Designing a nanobody against a halobacterial response regulator

The target is a response regulator from Halobacteria, described as containing CheY-like receiver, AAA-type ATPase and DNA-binding domains; the sequence used here may be just one domain. The site spans helices, strands and loops, mixing hydrophobic patches with charged side chains.

Target sequence: MATSSIDEPRVLIVDDEEPIADLYQHHLSDSYDVRKGYGGEEALEKVDETVDVVLLDRRMPDLSGDEVLTRIRAKDFDCRVVMVTAVNPEADIVEMPFDDYLNKPVEKDTLLDAVAHQLTVRSTARRFRN

Starting nanobody sequence: QVQLVESGGGVVQAGGSLRLSCAASGSDISLYNIAWYRQAPGNVRRLVAAIFRSNGITNYEDSVRGRFTISRDNAENTVSLQMNSLKPEDTAIYYCNVKTYAGRSAESEESWGQGTQVTVSS

Modelled complex:
Amino acid sequence: MATSSIDEPRVLIVDDEEPIADLYQHHLSDSYDVRKGYGGEEALEKVDETVDVVLLDRRMPDLSGDEVLTRIRAKDFDCRVVMVTAVNPEADIVEMPFDDYLNKPVEKDTLLDAVAHQLTVRSTARRFRN
Amino acid sequence: QVQLVESGGGVVQAGGSLRLSCAASGSDISLYNIAWYRQAPGNVRRLVAAIFRSNGITNYEDSVRGRFTISRDNAENTVSLQMNSLKPEDTAIYYCNVKTYAGRSAESEESWGQGTQVTVSS
């Protein structure tokens, strides 16, 4: 029995600024199954093993993106996390377990490229190596 | 698959400078997040500086901030680490590699090169 159907990759956008999250969804929806969380607590409710890439803002009033990242990594999810934020990286973040870091404002092509790249690397990392 | 080779190490007096180079072959270095790591005698390998593929944003460990500068040169297909105001504590083997986070199924240990030795004398 063939089970070769290909699921559309799922991207979770996390940003408490709803117009920004909506813009990113608009940019990505032609290519991906896009979900949105408008805050850190909502992100933790919506992230699960079906999410392939998380686009995560750092500065949010309820739960920071840094804390969300820590909690995502503490779970057994295999998602890629791209920080997308106006906050420049500081020394302490260099050791945190994100996969890429985009500084706002992010152009559409840069956003699409970052997501596509993470999906390629994720597939390679999940394959059995010989 | 990208191959990365480190060079530029040597012996220098404290306060001096060195420029390390990470040369890529087999692929464009601009496609990767690249980081410099170092391993001092008797210690684990630690991240020193990173440059991210998207937007070219850089990060540094506190102990090197303001003294080291990571940069990418797409024309030469290299990532460099300019090291100024060197201290004896900077003595280590320096490695460059694709940056991944610790919680993934890690790249195998065979992905690390031989590194380049930096020795800073008092």
């Amino acid at each position: 029995m063939a089970t070769s159907s290909i699921d559309e990759p799922r991207v979770l956008i996390v940003d408490d600024e709803e117009p920004i999250a909506d813009l990113y969804q608009h940019h990505l929806s032609d290519s991906y199954d896009v979900r949105k969380g408008y805050g850190g607590e909502e992100a933790l409710e919506k992230v699960d093993e079906t999410v392939d890439v998380v686009l995560l803002d750092r500065r949010m009033p309820d739960l920071s993106g840094d804390e969300v990242l820590t909690r995502i990594r503490a779970k057994d999810f295999d998602c890629r996390v791209v920080m997308v934020t106006a906050v420049n990286p500081e020394a302490d973040i260099v050791e945190m377990p994100f996969d890429d870091y985009l500084n706002k404002p992010v152009e559409k092509d840069t956003l699409l490229d970052a997501v596509a790249h993470q999906l390629t690397v994720r597939s390679t990392a999940r394959r059995f190596r010989n | 698959q990208v191959q990365l080779v480190e060079s530029g190490g040597g012996v220098v007096q404290a306060g001096g400078s060195l420029r390390l180079s990470c040369a890529a072959s087999g692929s464009d270095i601009s496609l990767y997040n690249i980081a410099w790591y170092r391993q001092a005698p008797g210690n684990v390998r630690r991240l020193v500086a990173a440059i991210f593929r998207s937007n070219g944003i850089t990060n540094y460990e506190d102990s090197v901030r303001g003294r080291f500068t990571i940069s990418r040169d797409n024309a030469e297909n290299t990532v460099s680490l300019q090291m100024n105001s060197l201290k004896p504590e900077d003595t280590a083997i320096y490695y460059c590699n694709v940056k991944t986070y610790a919680g993934r199924s890690a790249e195998s240990e065979e992905s690390w090169g031989q590194g380049t030795q930096v020795t800073v004398s008092s």

Every structure and outcome here is computed, and none rests on a binding measurement. Residues are numbered sequentially along each chain, without an antibody numbering scheme. Mutations are always in the binder, and each variant is built on and compared with the working design, the best so far.

1. What does Asn55→Ser in CDR2 do? Prediction: The effect is neutral. Asn55 only brushes target Leu102, Asn103 and Thr110, whereas serine hydrogen-bonds to the backbone of target Tyr101. Losses elsewhere, including the salt bridge from binder Arg104 to target Asp78, may offset that bond. Asn55 stays.

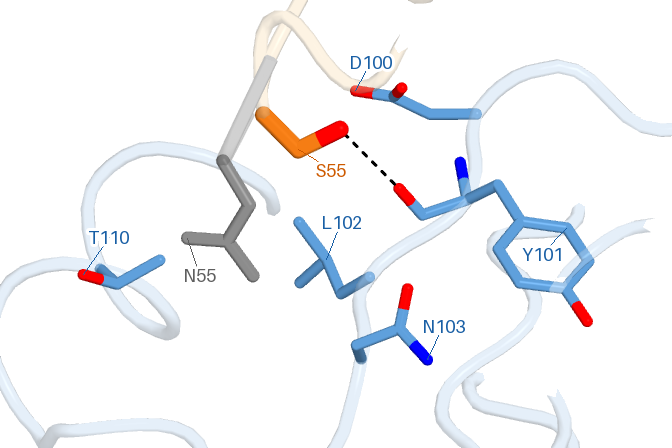
Asn55→Ser, with the old side chain gray, the new one orange, and target Asp100, Tyr101, Leu102, Asn103 and Thr110 blue. These views use one predicted model apiece and draw its polar contacts as dashes; a bond that most other predictions lack is treated as absent in the text.

2. How does Lys99→Ser in CDR3 fare? Prediction: It underperforms in silico. The lysine makes only glancing contact with target Val94 and Met96, and the variant cannot be placed reliably on the target, so the contacts do not explain the result. Lys99 stays.

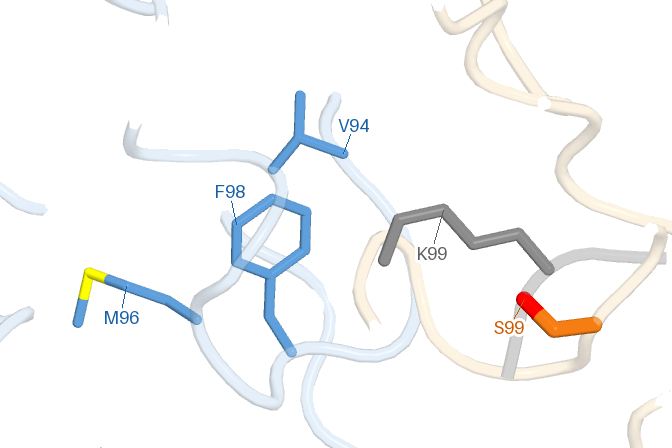
Lys99→Ser beside target Val94, Met96 and Phe98.

3. What follows from Thr100→Asn in CDR3? Prediction: Little changes. Threonine has no stable partner here, while asparagine hydrogen-bonds to target Arg80. Binder Lys99 gains a salt bridge to target Glu95, but binder Arg104 loses its contacts with target Asp78 and Arg80. The exchange appears roughly even, and the mutation is not kept.

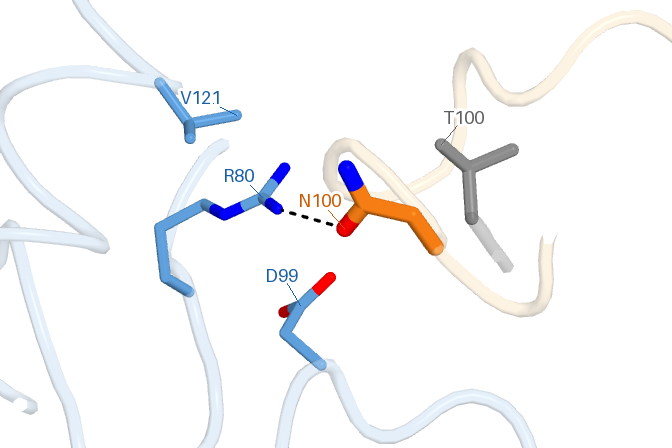
Thr100→Asn near target Arg80, Asp99 and Val121.

4. What happens with Arg53→Ser in CDR2 and Glu109→Tyr in CDR3? Prediction: The pair outperforms the working design in silico. Arg53 forms a salt bridge with target Asp113 and rests against target His117; serine instead uses its backbone to hydrogen-bond to target Asp100. Neither residue at binder position 109 has a lasting contact. The nanobody shifts, bringing its Leu31 against target Thr120 and Val121, and its framework Tyr37 into a hydrogen bond with target Glu95. Removing the long arginine may permit this repositioning, though the variant does not separate the mutations. Both are carried forward.

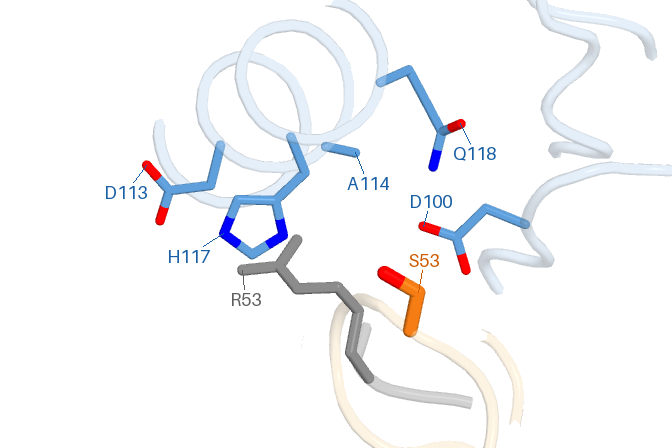
Arg53→Ser with target Asp100, Asp113 and His117.

5. How do Ile57→Thr in CDR2 and Thr100→Leu and Ser105→Arg in CDR3 act together? Prediction: Their effect is positive. Ile57 lies against target Pro89, Tyr101, Leu102 and Asn103; threonine keeps the contact with that tyrosine and hydrogen-bonds to its backbone. Binder Thr100, by now hydrogen-bonded to target Arg80, gives way to a leucine that meets target Ala125 and Phe128, a nonpolar surface suited to it. Position 105 trades a backbone hydrogen bond to target Asp76 for a light touch on target Arg129. No single mutation can take the credit, and all three join the working design.

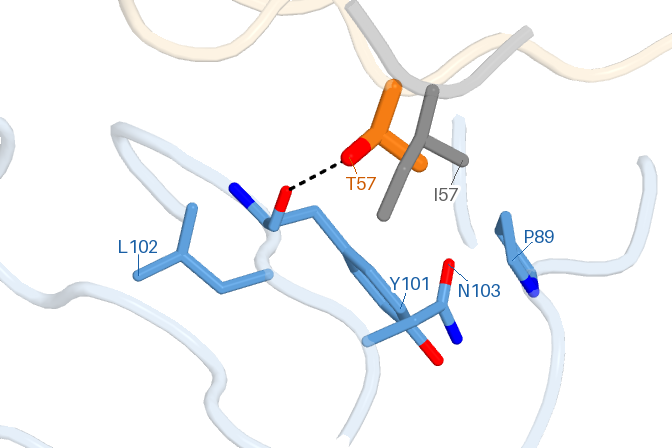
Ile57→Thr beside target Pro89, Tyr101, Leu102 and Asn103.

6. What is the effect of Lys99→Thr in CDR3? Prediction: It is negative. The lysine now forms a salt bridge with target Glu95, and the short, neutral threonine finds no steady partner. Lost charge pairing may contribute, but serine also underperforms in variant 2, before that bridge appears, so lysine may have a further role. It is retained.

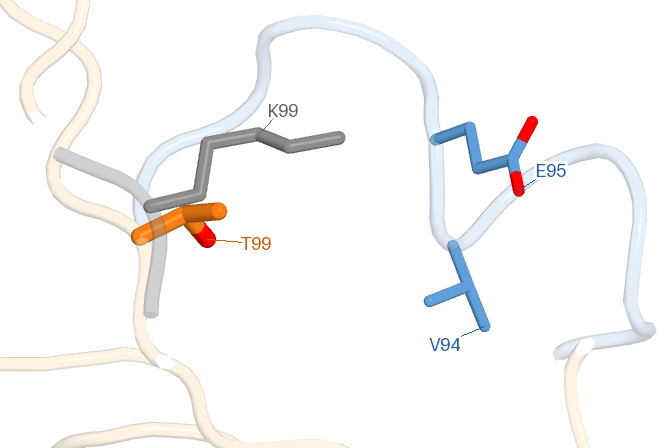
Lys99→Thr near target Val94 and Glu95.

7. How does Leu100→Glu in CDR3 compare? Prediction: The variant underperforms in silico. Glutamate gains a salt bridge to target Arg80 but gives up leucine's packing against target Ala125 and Phe128. Binder Tyr109 also leaves that phenylalanine, and binder Lys99 loses its bridge to target Glu95. Covering the nonpolar patch seems worth more than the new charge pair, and Leu100 stays.

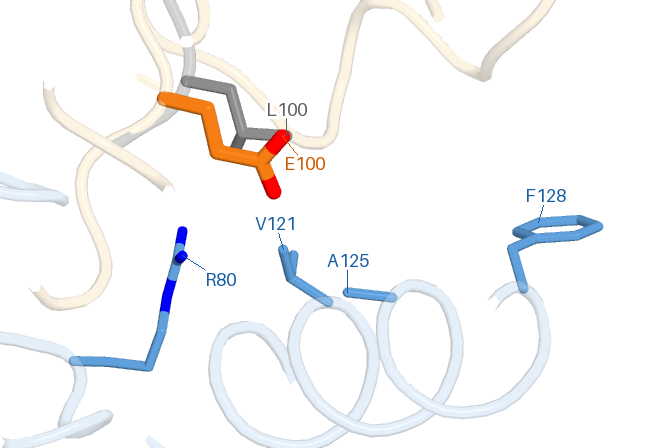
Leu100→Glu among target Arg80, Val121, Ala125 and Phe128.

8. What comes of Ser54→Arg and Thr57→Val in CDR2, with Arg105→Lys in CDR3? Prediction: The effect is strongly negative. In the working design, Ser54 hydrogen-bonds to target Asp100 through both backbone and side chain and sits against target Ala114 and His117. Binder Thr57 bonds to the backbone of target Tyr101, while binder Arg105 grazes target Arg129. Arginine may crowd the serine's niche, and valine lacks threonine's hydroxyl, but the variant yields no dependable structure to check either idea. None is kept.

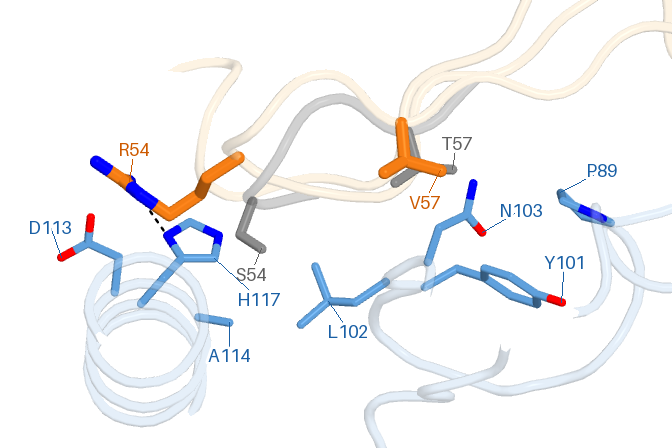
Ser54→Arg and Thr57→Val with target Pro89, Tyr101, Ala114 and His117.

9. What about Thr57→Val in CDR2 with Leu100→Val in CDR3? Prediction: This pair underperforms in silico. Val57 contacts target Pro89 and Tyr101 but cannot make threonine's hydrogen bond. Val100, shorter than leucine, no longer reaches target Ala125 and Phe128. Either loss could matter, despite a salt bridge gained between binder Glu107 and target Arg129. Both mutations are dropped.

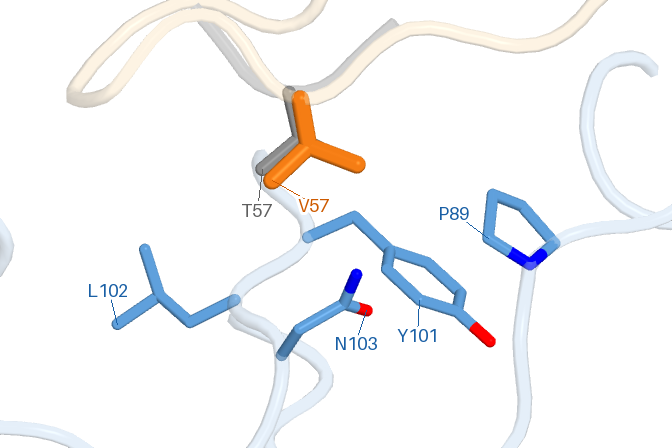
Thr57→Val beside target Pro89, Tyr101, Leu102 and Asn103.

10. What does Ala102→Leu in CDR3 do? Prediction: It outperforms the working design in silico. Alanine offers only a backbone hydrogen bond to target Arg129. Leucine keeps that bond and settles against target Ala125, Phe128 and Arg129, probably extending the hydrophobic contact made by binder Leu100. The gain comes even though binder Arg104 now lies near the like-charged target Arg129. The mutation is carried forward.

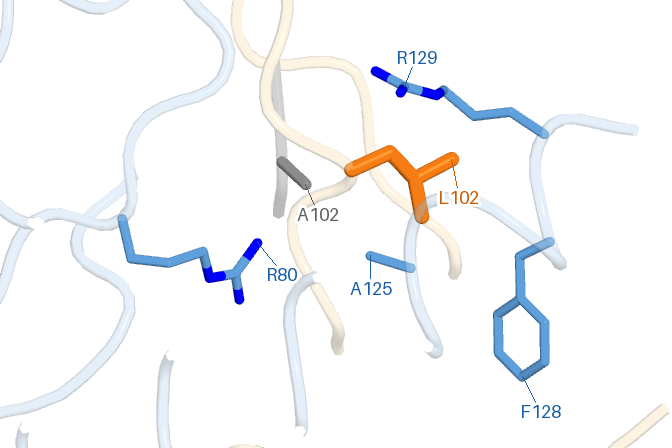
Ala102→Leu with target Arg80, Ala125, Phe128 and Arg129.

11. How does Ala50→Tyr in CDR2 fare? Prediction: Its effect is negative. Alanine touches target Val94; tyrosine adds target Ala91 and Ile93, plus a hydrogen bond to the backbone of target Glu90. However, binder Phe52 loses target Pro89 and Val94, and binder Asn59 also leaves that valine. The large ring appears to gain contacts by displacing its neighbours. Ala50 stays.

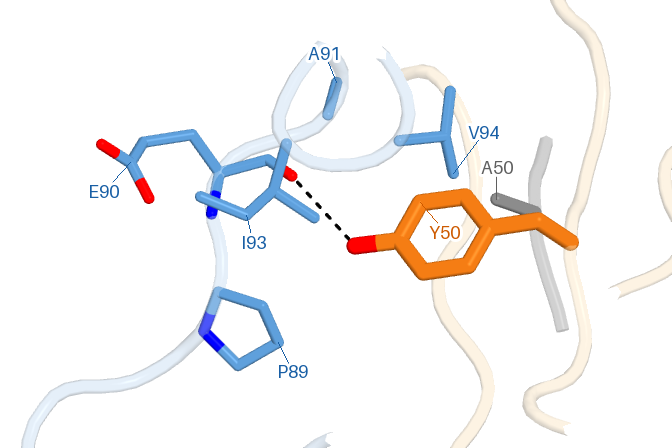
Ala50→Tyr near target Glu90, Ala91, Ile93 and Val94.

12. What follows from Leu102→Ile in CDR3? Prediction: The two perform about equally. Isoleucine covers the same target Ala125, Phe128 and Arg129, without the backbone hydrogen bond to the arginine. This suggests that nonpolar bulk matters more here than that bond. The working design keeps leucine.

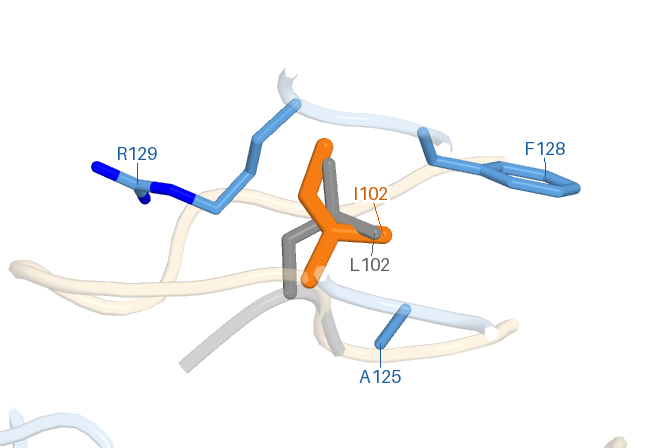
Leu102→Ile beside target Ala125, Phe128 and Arg129.

13. What happens with Ser27→Leu in CDR1, Thr58→Tyr in CDR2 and Gly103→Trp in CDR3? Prediction: Together they underperform in silico. Before and after, position 27 has no stable contact and position 58 only skims target Pro89. Tryptophan presses against target Asp78 and Arg129, where glycine makes only faint contacts. Meanwhile, backbone hydrogen bonds from binder Leu102 to target Arg129 and from binder Arg105 to target Lys75 disappear. The loop may need glycine's flexibility, though that mutation is not tested alone. All three are discarded.

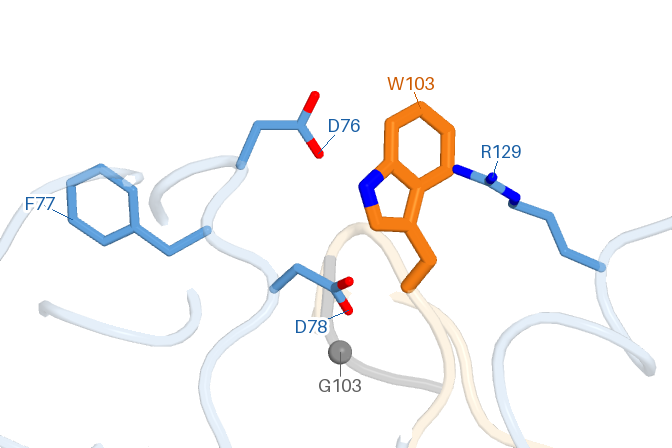
Gly103→Trp near target Asp76, Phe77, Asp78 and Arg129.

14. How do Leu100→Arg and Tyr101→Asp in CDR3 compare? Prediction: They underperform by a wide margin in silico. Arginine merely grazes target Phe128, where leucine packs against both it and Ala125. Aspartate preserves the backbone hydrogen bond to target Arg80, but loses tyrosine's contacts with target Met96 and Pro97 and puts negative charge near target Asp99. Lost packing and repulsion plausibly both contribute. Neither mutation is kept.

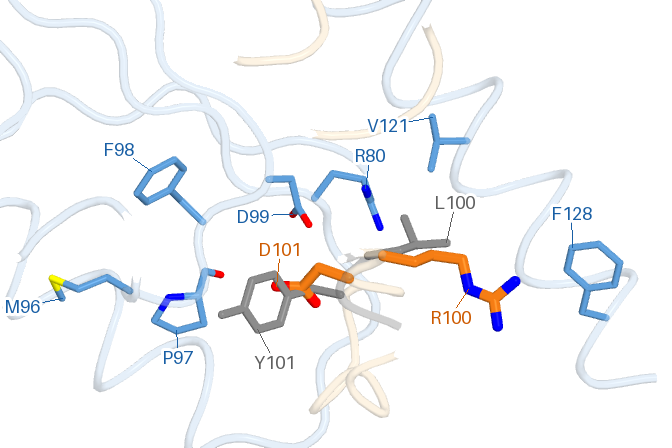
Tyr101→Asp and Leu100→Arg with target Arg80, Met96, Pro97, Asp99 and Phe128.

15. What comes of Phe52→Thr in CDR2 with Leu102→Glu in CDR3? Prediction: The effect is negative. The phenylalanine ring nestles among target Pro89, Val94, Phe98 and Tyr101; threonine instead touches target Ile93 and hydrogen-bonds to target Asp100. Glutamate replaces leucine's packing with marginal contacts to target Asp78, Arg80 and Arg129. Polar groups seem poor substitutes on these largely nonpolar patches, though their separate costs are unknown. The working design stands.

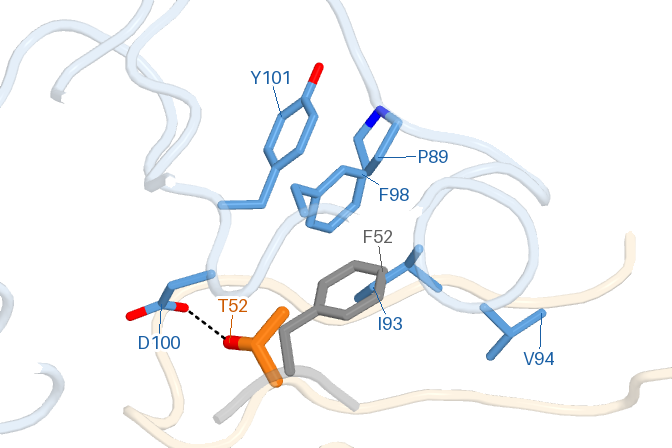
Phe52→Thr among target Pro89, Ile93, Val94, Phe98, Asp100 and Tyr101.

16. What do Tyr32→Arg in CDR1 and Ala106→Thr in CDR3 do? Prediction: They have a large negative effect. Tyr32 lightly touches target Phe128, and arginine holds no contact. Ala106 fits against target Arg73 and Pro97 and shares a backbone-to-backbone hydrogen bond with that arginine; threonine retains only the packing against Arg73. Binder Leu100 also loses target Ala125 and Phe128, suggesting that one or both mutations unsettle CDR3. Neither is adopted.

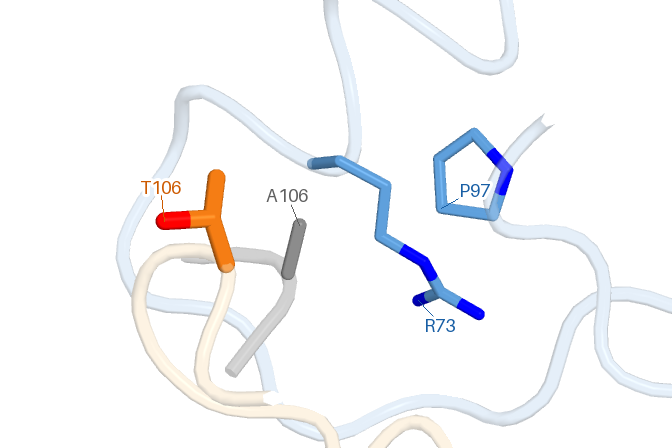
Ala106→Thr beside target Arg73 and Pro97.

17. How do Leu31→Ala in CDR1, Thr57→Gly in CDR2 and Leu100→Pro in CDR3 fare? Prediction: The variant greatly underperforms in silico. Alanine keeps target Val121 but loses Thr124, glycine loses target Tyr101, and proline loses target Ala125 and Phe128. Binder Leu102 also parts from that phenylalanine. All three loops give up contacts, so the cost cannot be assigned to one. None of the mutations is kept.

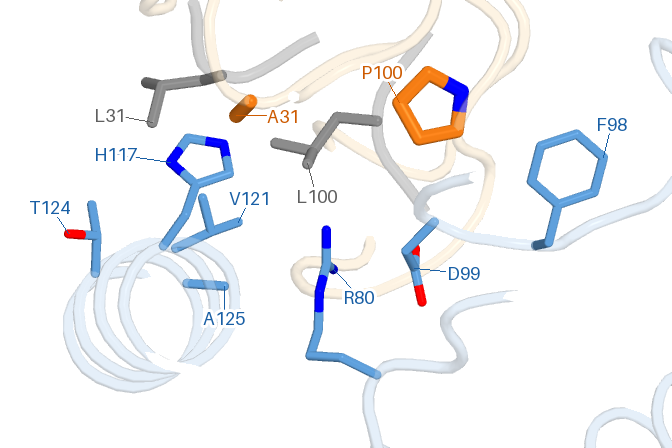
Leu31→Ala and Leu100→Pro with target Arg80, Val121, Thr124 and Ala125.

18. What is the effect of Tyr109→Glu, restoring the starting residue in CDR3? Prediction: There is no appreciable change. Both side chains lie against target Phe128, so an aromatic ring seems unnecessary here. This hints that Arg53→Ser matters more in variant 4, although the surrounding sequence has since changed. Tyr109 stays.

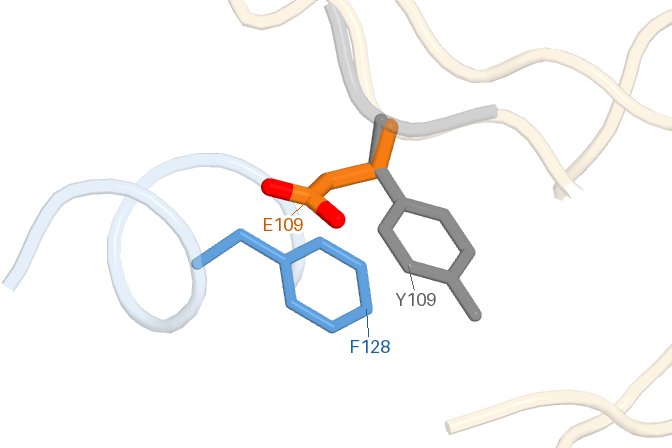
Tyr109→Glu beside target Phe128.

The best design overall is variant 10, carrying Arg53→Ser, Ile57→Thr, Thr100→Leu, Ala102→Leu, Ser105→Arg and Glu109→Tyr. It far outperforms the starting nanobody in silico, and its interface is predicted with moderate confidence.

Final sequence: QVQLVESGGGVVQAGGSLRLSCAASGSDISLYNIAWYRQAPGNVRRLVAAIFSSNGTTNYEDSVRGRFTISRDNAENTVSLQMNSLKPEDTAIYYCNVKLYLGRRAESYESWGQGTQVTVSS

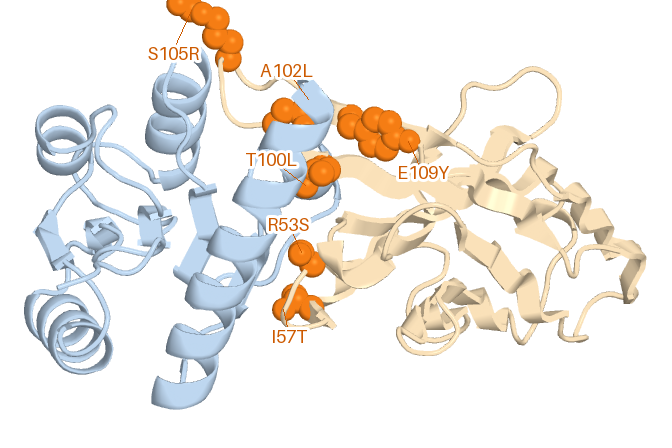
The final complex, with the target pale blue, the binder pale orange and the side chains that differ from the start as orange spheres.

Against this target, the predictions favor sizeable aliphatic side chains on the helix patch at target Ala125 and Phe128: leucine at binder position 100, and leucine or isoleucine at 102. Single mutations support both choices. They also favor keeping binder Lys99 and the small Ala50, while positions 55 and 109 tolerate the alternatives tried.

Less directly, the combined variants favor aromatic rings at binder position 52, against target Pro89, Val94, Phe98 and Tyr101, and at binder position 101, against target Met96 and Pro97. Small hydroxyl-bearing residues suit binder positions 53, 54 and 57, which hydrogen-bond to target His117, Asp100 and the Tyr101 backbone, respectively.

The predictions argue against charged residues at binder positions 100 to 102 and, more tentatively, against extra bulk at 54, 103 and 106 or arginine at 32. A new salt bridge or hydrogen bond is not expected to improve binding here when it costs established hydrophobic packing.